# Mutating a nanobody against an RNA ligase domain-containing protein

The surface that this nanobody covered on its target, an RNA ligase domain-containing protein, combined strands, helices and loops. It offered exposed backbone for hydrogen bonding, along with nonpolar patches set among charged side chains.

Target sequence: MAAYHKIQTVFLRDPAAHYATVLEGQFVTPEFEYLKQNTWMFTEKVDGTNIQVQWNRESVEFAEKTDRVDIPTCLREKLQEMFAPEVFLPWEAPALTLYGEGYGARIQRGGGTYIPDGCSFILFDVLVKGIWLERQDVEDIANKLHLQVVPLVGKGTLYKAIEMVKRGYPSQLRRTPPEGIVMRPEVELRDRHGERIITKLKMKDFAR

Starting nanobody sequence: EVQLVESGGGLVQAGGSLRLSCVASGITIGDESIAWYRQPPGNERDWVATILDRSIQYADSVKGRFTVSRDNAKNTLYLQMNSLEPEDTATYYCWDALNAIWGQGTLVTVSS

The two are predicted to dock like this:
């Protein structure tokens, strides 16, 4: 399956708060609990929509999550500009899928805080022949394609990520507070269902 | 106690170069996500560059002109600024994300 899996937040949501905030200390999965003291890599969570860019060695296709037809017009036009076949051919790119966030005006409420009157794409993962590339290789692909990569904003335990979210941290992508943090283990791991272990926290998860 | 101390700012003409230093204490600079931010006069702080492990990222406005490096033996982060422009005028800060610590800043003024 080429679709990017849904990322669970760290803690269960609070039904008494109508699922707006979380029950701190109540992990959604056993894997998050087992790995809570391990080293995770933290990236800035971008508030937009999940986009796939598929290069098959001849042409480029775009999908939002798994749906090829629902990409907002401004974003589709920007993606067509960014990812013409001409950007892949000179270095003889293998067949690959780029996973990133489409963001900016009209993408989400407040998307104009990133880009007041436009849309863009920021990369966070690359899949090549069923293999997820490590961060360094994702950065190398981004350099070849003149792309931004989601900012690496820290590393540490899940408790350090919670501290960062509660205090707030300065966004690298806008002047308003960041959406949150995406966390993944320093070494690629899979849960008992074969899914990659990746989790997230939003700034609003602890707001009251 | 964690501290970050910036130095190396000053007055420079457009097209010139400066190297800023951020000396850390209370942390090991190689183990942290450390960033440079700048605050132009009368404005908010803007991100400039971040280093974590082997990953170095730059704001588009400085890419190709600014270079981040570090010296782990001196526990110091550097920002080499070349081809400076008047819009680079700002107070430059280093920031440690995990501890939420800013340095005091160092002023860079670029004249025409």
């Amino acid at each position: 399956m080429a679709a990017y899996h849904k990322i669970q937040t760290v803690f269960l949501r609070d039904p008494a708060a109508h699922y707006a905030t979380v029950l701190e200390g109540q992990f959604v999965t056993p894997e998050f609990e087992y790995l809570k003291q391990n080293t995770w890599m933290f990236t800035e969570k971008v508030d937009g929509t999940n986009i796939q860019v598929q290069w098959n060695r001849e042409s480029v296709e775009f999908a939002e999550k798994t749906d090829r037809v629902d990409i907002p017009t401004c974003l589709r036009e920007k993606l067509q500009e960014m990812f013409a076949p001409e950007v892949f051919l000179p270095w003889e790119a293998p067949a690959l899928t780029l996973y990133g966030e489409g963001y900016g005006a009209r993408i989400q409420r407040g998307g104009g805080t990133y880009i007041p009157d436009g849309c863009s794409f920021i990369l966070f993962d690359v899949l090549v022949k069923g293999i997820w590339l490590e961060r360094q290789d994702v950065e190398d692909i981004a350099n070849k394609l003149h792309l931004q990569v989601v900012p690496l904003v820290g590393k540490g335990t899940l408790y350090k990520a919670i501290e960062m979210v509660k205090r707030g941290y300065p966004s690298q992508l806008r002047r308003t507070p960041p959406e949150g943090i995406v966390m993944r283990p320093e070494v690629e791991l899979r849960d008992r269902h074969g899914e990659r272990i990746i989790t997230k926290l939003k700034m609003k998860d602890f707001a009251r | 106690e964690v501290q970050l101390v910036e130095s190396g700012g000053g007055l420079v003409q457009a097209g010139g170069s400066l190297r800023l230093s951020c000396v850390a204490s209370g942390i090991t600079i190689g183990d942290e996500s450390i960033a440079w931010y700048r605050q132009p006069p009368g404005n908010e702080r803007d991100w400039v560059a971040t280093i974590l492990d082997r990953s170095i990222q730059y704001a588009d406005s400085v890419k190709g002109r600014f270079t981040v490096s570090r010296d782990n033996a001196k526990n110091t982060l550097y920002l080499q600024m070349n081809s400076l422009e008047p819009e680079d005028t700002a107070t430059y800060y280093c920031w440690d994300a995990l501890n939420a610590i800013w340095g005091q800043g160092t002023l860079v003024t670029v004249s025409s």

Residues are numbered sequentially along each chain, not by an antibody scheme. The binder's CDR1 and CDR2 loops lay against target residues L152 to K155, CDR3 reached the target helix carrying K160 and R167, and the framework met the target loop containing P170, Q172 and R175.

All structures, and all verdicts on stronger or weaker binding, were computed rather than measured. Each variant was made from and compared with the template, the best binder design up to that point.

## L98D

Binder L98, in CDR3, rested against target F42 and K160, and its backbone hydrogen-bonded to R167. The predicted outcome of L98D was a large loss of binding.

The aspartate formed a salt bridge with target K160 but gave up F42, and binder S33 lost its bond to the target backbone. The new ion pair may not have repaid the cost of stripping water from a carboxylate.

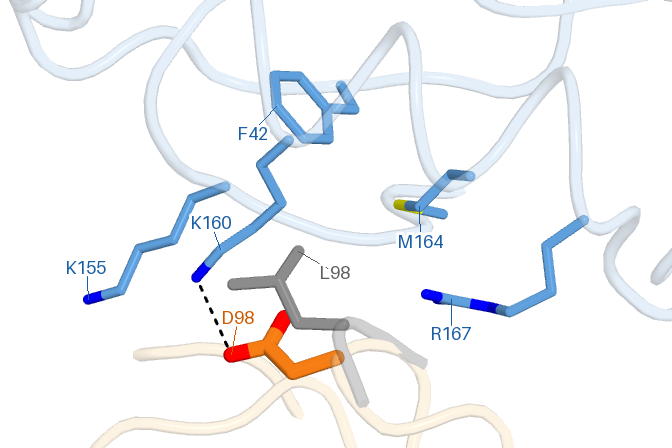
L98D beside target F42, K160 and R167, with the old side chain in gray, the new one in orange and target residues in blue. These views use one predicted model apiece and draw its polar contacts as dashes; the text counts only contacts that most of the models share.

## L52I

In CDR2, binder L52 lay against target M41, L152, G154 and K155. L52I was flagged for a predicted loss of affinity.

Isoleucine exchanged target M41 for V153, while binder S33, S55 and Q57 lost hydrogen bonds. Branching nearer the backbone may have shifted the neighboring contacts in this template, which was kept unchanged.

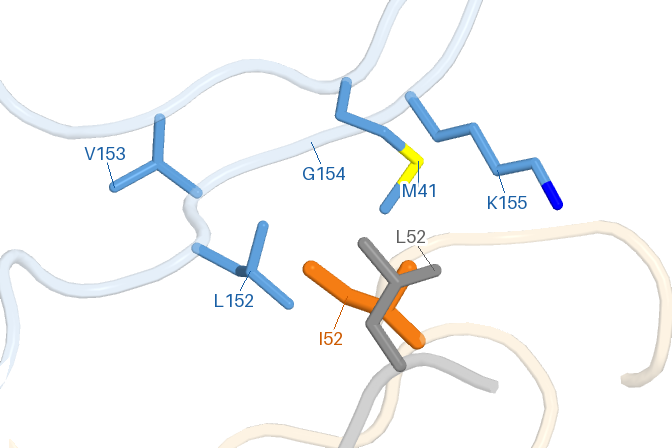
L52I with target M41 and L152 to K155.

## Q57K+N99Y

Binder Q57 hydrogen-bonded to target R135 and the backbone of V149 and L152, whereas binder N99 only grazed target R167. Q57K+N99Y gave a much worse binder in the prediction.

K57 replaced those hydrogen bonds with a salt bridge to target E139, and the backbone of Y99 bonded to target R167. Lysine cannot both donate and accept hydrogen bonds as glutamine does, a plausible cause, although neither mutation was tested alone.

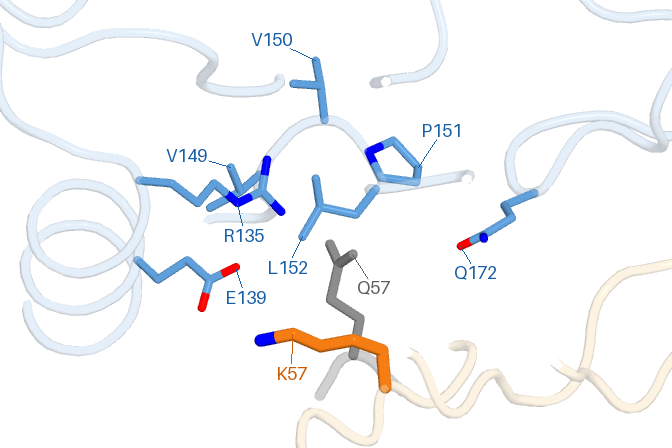
Q57K near target R135, E139, V149 and L152.

## D53L+R54S

Binder D53 formed a salt bridge with target K155 while sitting near the like charge of E186. Its neighbor R54 brushed target Q136. Modelled binding after D53L+R54S deteriorated sharply.

L53 hardly reached target M41 and K155, and S54 found no stable partner. The missing salt bridge probably outweighed any relief from repulsion, though R54S may have contributed.

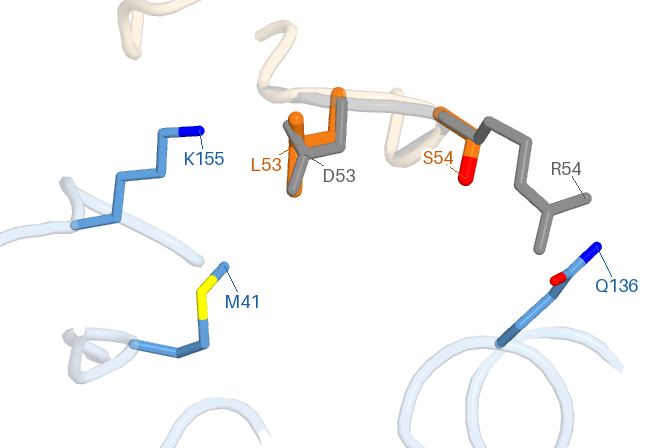
D53L+R54S with target M41, Q136 and K155.

## S33N

Binder S33, in CDR1, hydrogen-bonded to the backbone of target V153, a strand residue. The computed outcome of S33N was a large loss of binding.

Asparagine kept that bond, but binder L52 lost contact with target K155, and binder Q57 lost its bond to target R135. The larger side chain may have disturbed the seating of CDR2.

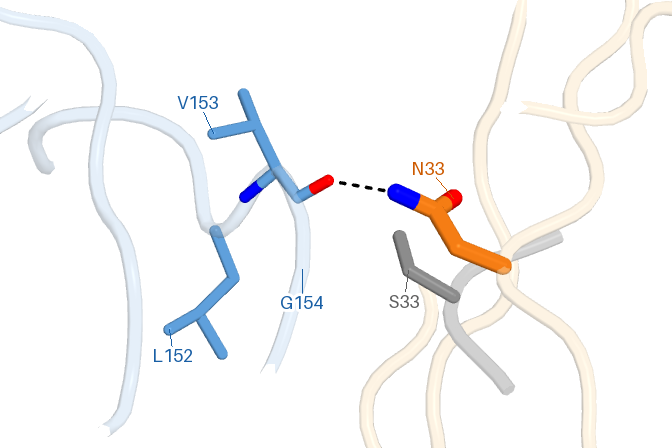
S33N beside target L152, V153 and G154.

## S33R+L52T

This variant changed both binder S33, bonded to the backbone of target V153, and binder L52, which covered target M41, L152, G154 and K155. The prediction flagged S33R+L52T for a large affinity loss.

The complex could not be modelled reliably, so no contacts could explain the result. Crowding by the long arginine was only one possibility.

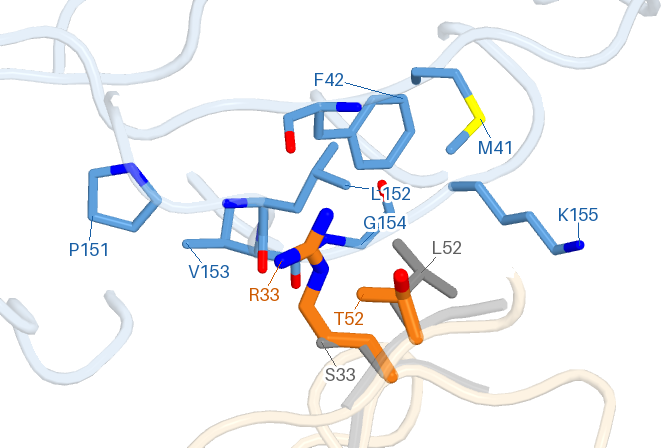
S33R+L52T superimposed on the template's pose, near target M41, F42 and P151 to K155.

## S55L+N99E

Binder S55 hydrogen-bonded to E139 on a target helix, and binder N99 lay at the fringe of target R167. S55L+N99E made a worse binder, as modelled.

L55 leaned on target L152 instead, while E99 formed no salt bridge with target R167. Binder S33 and D60 also lost hydrogen bonds. The added nonpolar contact apparently failed to compensate for these polar losses.

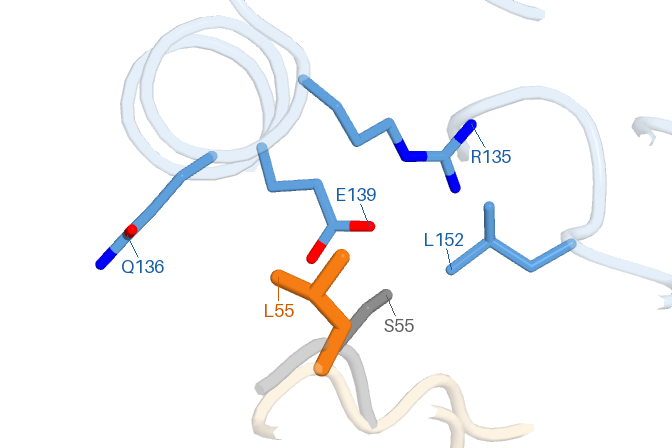
S55L among target R135, Q136, E139 and L152.

## D53Y+N99Y

Binder D53 paired with the charge of target K155, and binder N99 had only a glancing contact with target R167. Predicted binding after D53Y+N99Y deteriorated greatly.

Y53 lay against target K155 without a salt bridge, and Y99 made no lasting contact. Binder Q57 also lost its bonds to target R135 and V149. An aromatic ring seemed a poor substitute for the charge, although the two mutations were not separated.

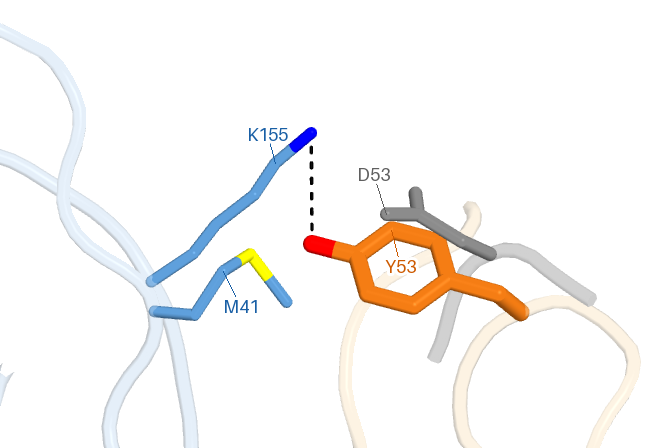
D53Y next to target M41 and K155.

## S33I+L98F

Binder S33 bonded to the backbone of target V153, while binder L98 touched target F42 and K160 and bonded through its backbone to R167. The expected outcome of S33I+L98F was a large loss of binding.

I33 contacted target L152 to G154 without the hydrogen bond. F98 sat against target K155 and K160, its backbone now bonded to K160. Either larger side chain could have spoiled the fit, and the starting design remained the template.

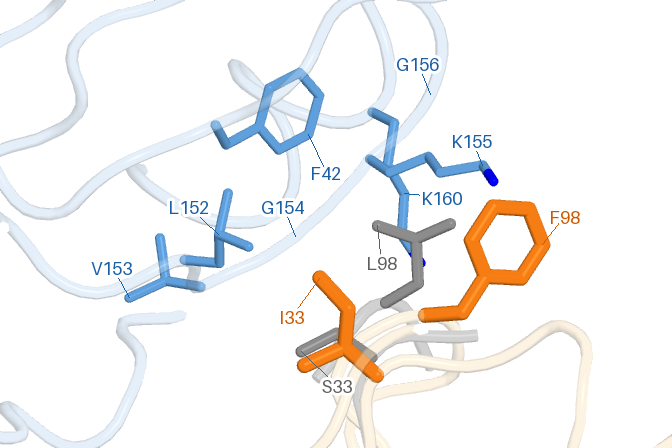
S33I+L98F with target F42, L152 to G156 and K160.

## A100L

The small binder residue A100, in CDR3, touched only target R167. A100L was flagged for a predicted gain in affinity.

Leucine spread across E163, M164 and R167 of the target helix, and its backbone bonded to R167. The backbones of binder A97 and L98 gained bonds to target K160, while binder L98 and S33 lost theirs to target R167 and V153, respectively. Fuller nonpolar coverage of the helix probably explained the gain. This variant became the template.

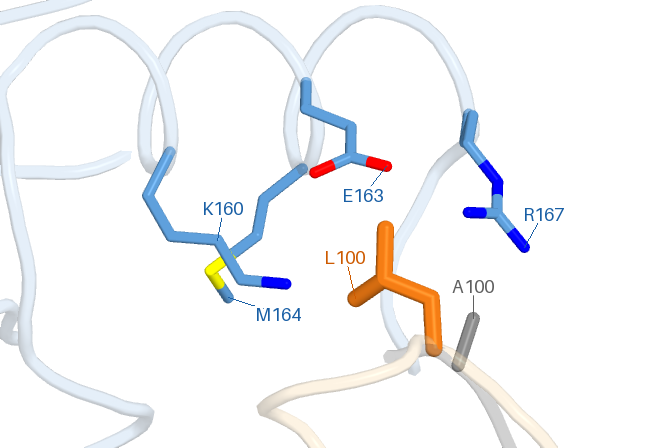
A100L beside target K160, E163, M164 and R167.

## D53N+L100Y

Binder D53 still held its salt bridge to target K155, and binder L100 covered target E163, M164 and R167. D53N+L100Y yielded a worse predicted binder.

N53 made a hydrogen bond to target K155 in place of the salt bridge. Y100 touched target M164 and R167 and bonded to the backbone of M164 and G168, but left E163, and binder W95 lost contact with target Y169. Either the missing charge or the altered shape could have been responsible.

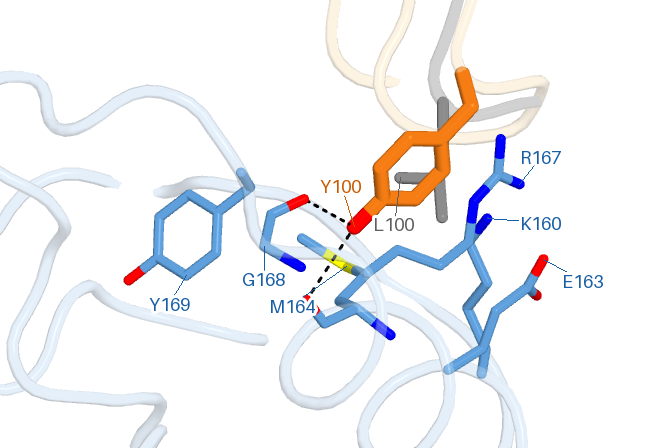
L100Y with target E163, M164, R167, G168 and Y169.

## L52I+L98N

In the A100L template, binder L52 rested on target G154, and the backbone of binder L98 bonded to target K160. Computed binding after L52I+L98N improved.

I52 spanned target L152, V153 and G154, and binder D53 added close contact with target K155. N98 preserved the backbone bond to target K160, though binder A97 lost its own.

L52I alone had fared worse in the starting design, so the gain could have come from L98N, from the pairing, or from the presence of L100. With position 98 now engaging through its backbone, a neutral polar side chain may have suited it. Both mutations joined A100L in the template.

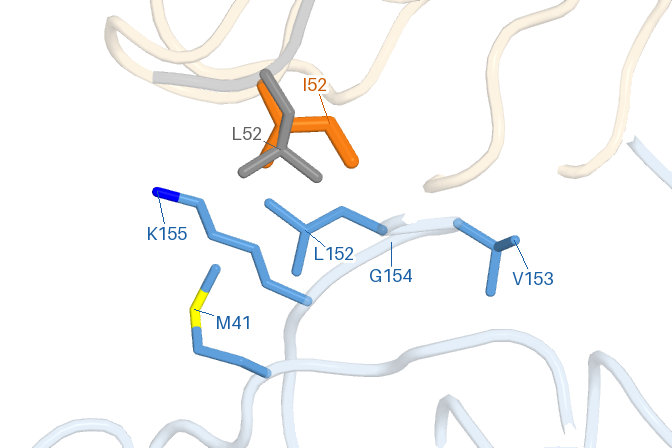
L52I alongside target M41, L152, V153, G154 and K155.

## T50Q+D53W

Binder T50 hydrogen-bonded to target Q172, and binder D53 lay against target K155 in a salt bridge. The modelled outcome of T50Q+D53W was a large loss of binding.

Q50 kept target Q172 and bonded to the backbone of target L152, which binder Q57 released. W53 covered target M41, K155 and E186. Broader contact seemingly could not replace the salt bridge, though competition between binder Q50 and Q57 may also have mattered.

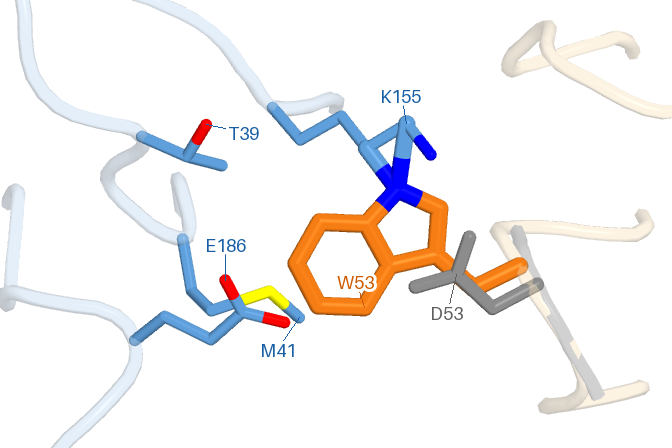
D53W among target T39, M41, K155 and E186.

## L100Q

Binder L100 lay across target E163, M164 and R167, with a backbone bond to R167. The computation flagged L100Q for a loss of affinity.

Glutamine retained the contacts with target M164 and R167 and added a bond to the backbone of G168, but no longer covered E163. This single change suggested that nonpolar coverage of the helix was worth more than an extra hydrogen bond.

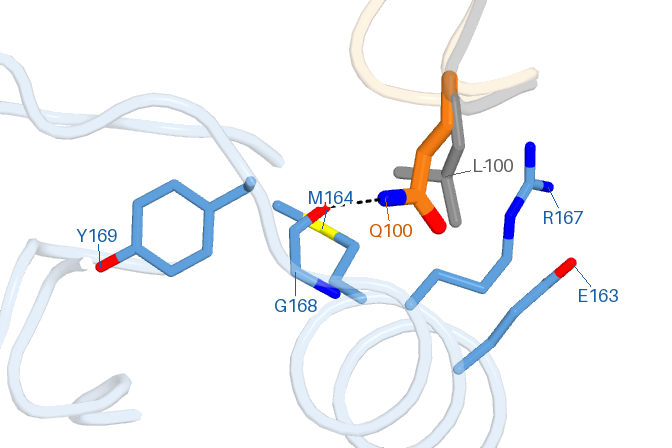
L100Q near target E163, M164, R167 and G168.

## D53E+Q57L

Binder D53 was paired with target K155, and binder Q57 hydrogen-bonded to the backbone of target L152. D53E+Q57L was predicted to be a much worse binder.

E53 preserved the salt bridge, but L57 scarcely reached target L152, and binder I52 lost contact with target G154. Leucine's side chain cannot hydrogen-bond, making Q57L the likelier cause, although the longer acid might also have displaced CDR2.

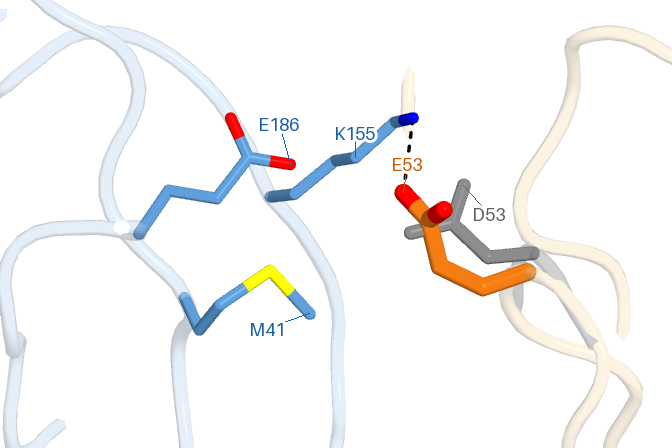
D53E with target M41, K155 and E186.

## L100D

In the template, binder L100 presented a nonpolar surface to target E163, M164 and R167. Predicted binding after L100D deteriorated severely.

Aspartate formed a salt bridge with target R167 but lost the backbone bond to it, along with the contacts to E163 and M164. A short, charged group probably matched this patch poorly, especially near the acidic target E163. The mutation was not kept.

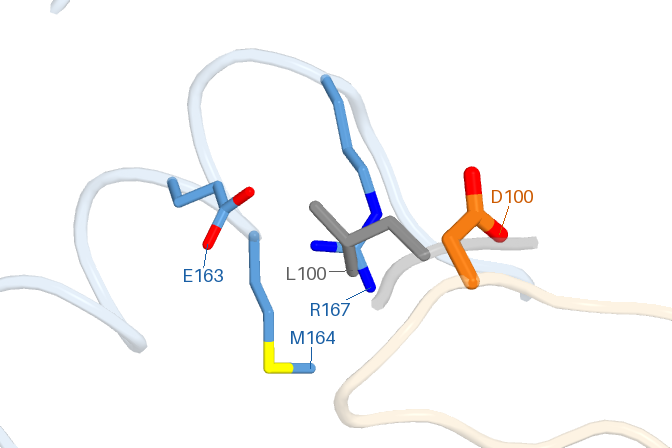
L100D beside target E163, M164 and R167.

## L52I+L98N+A100L

The best design overall carried L52I+L98N+A100L. It was predicted to bind better than the starting nanobody, and its interface was modelled with confidence.

Final nanobody sequence: EVQLVESGGGLVQAGGSLRLSCVASGITIGDESIAWYRQPPGNERDWVATIIDRSIQYADSVKGRFTVSRDNAKNTLYLQMNSLEPEDTATYYCWDANNLIWGQGTLVTVSS

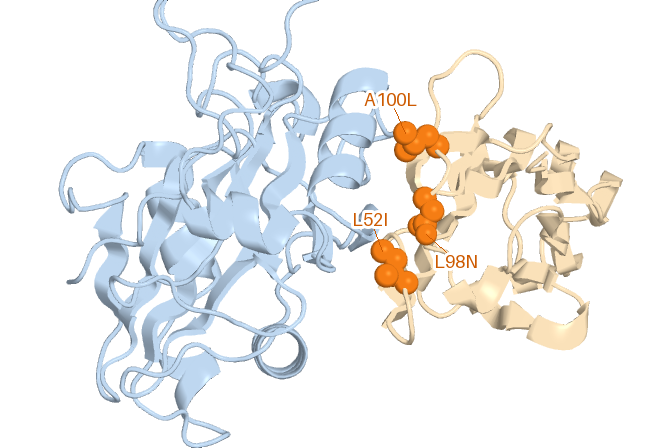
The whole final complex, with the target in pale blue, the binder in pale orange and the side chains of L52I+L98N+A100L as orange spheres.

## What this target wanted from a binder

The predictions favored leucine at binder position 100, covering target E163, M164 and R167. This was the only gain traced to a single mutation, and alanine, glutamine and aspartate all did less well. Isoleucine at 52 and asparagine at 98 were favored together once L100 was present, with no evidence that either helped alone.

Around the target's L152 to K155 stretch, the predictions favored keeping binder D53 for its salt bridge to target K155 and binder Q57 for its bond to the target backbone, although those positions were only changed in paired mutations. A small serine was preferred at binder position 33.

The target loop from Y169 to R175 was held by the binder's aromatic Y37, W47, W95 and W102, with binder T50 bonding to target Q172 and binder D46 pairing with target R175. Apart from T50, these positions went untested.

The predictions argued against enlarging binder position 33, removing the charge at 53 or the amide at 57, and placing aspartate at 98 or 100. Each variant that created a new salt bridge was predicted to bind far worse, so close fit and preserved polar contacts were better guides than charge matching alone.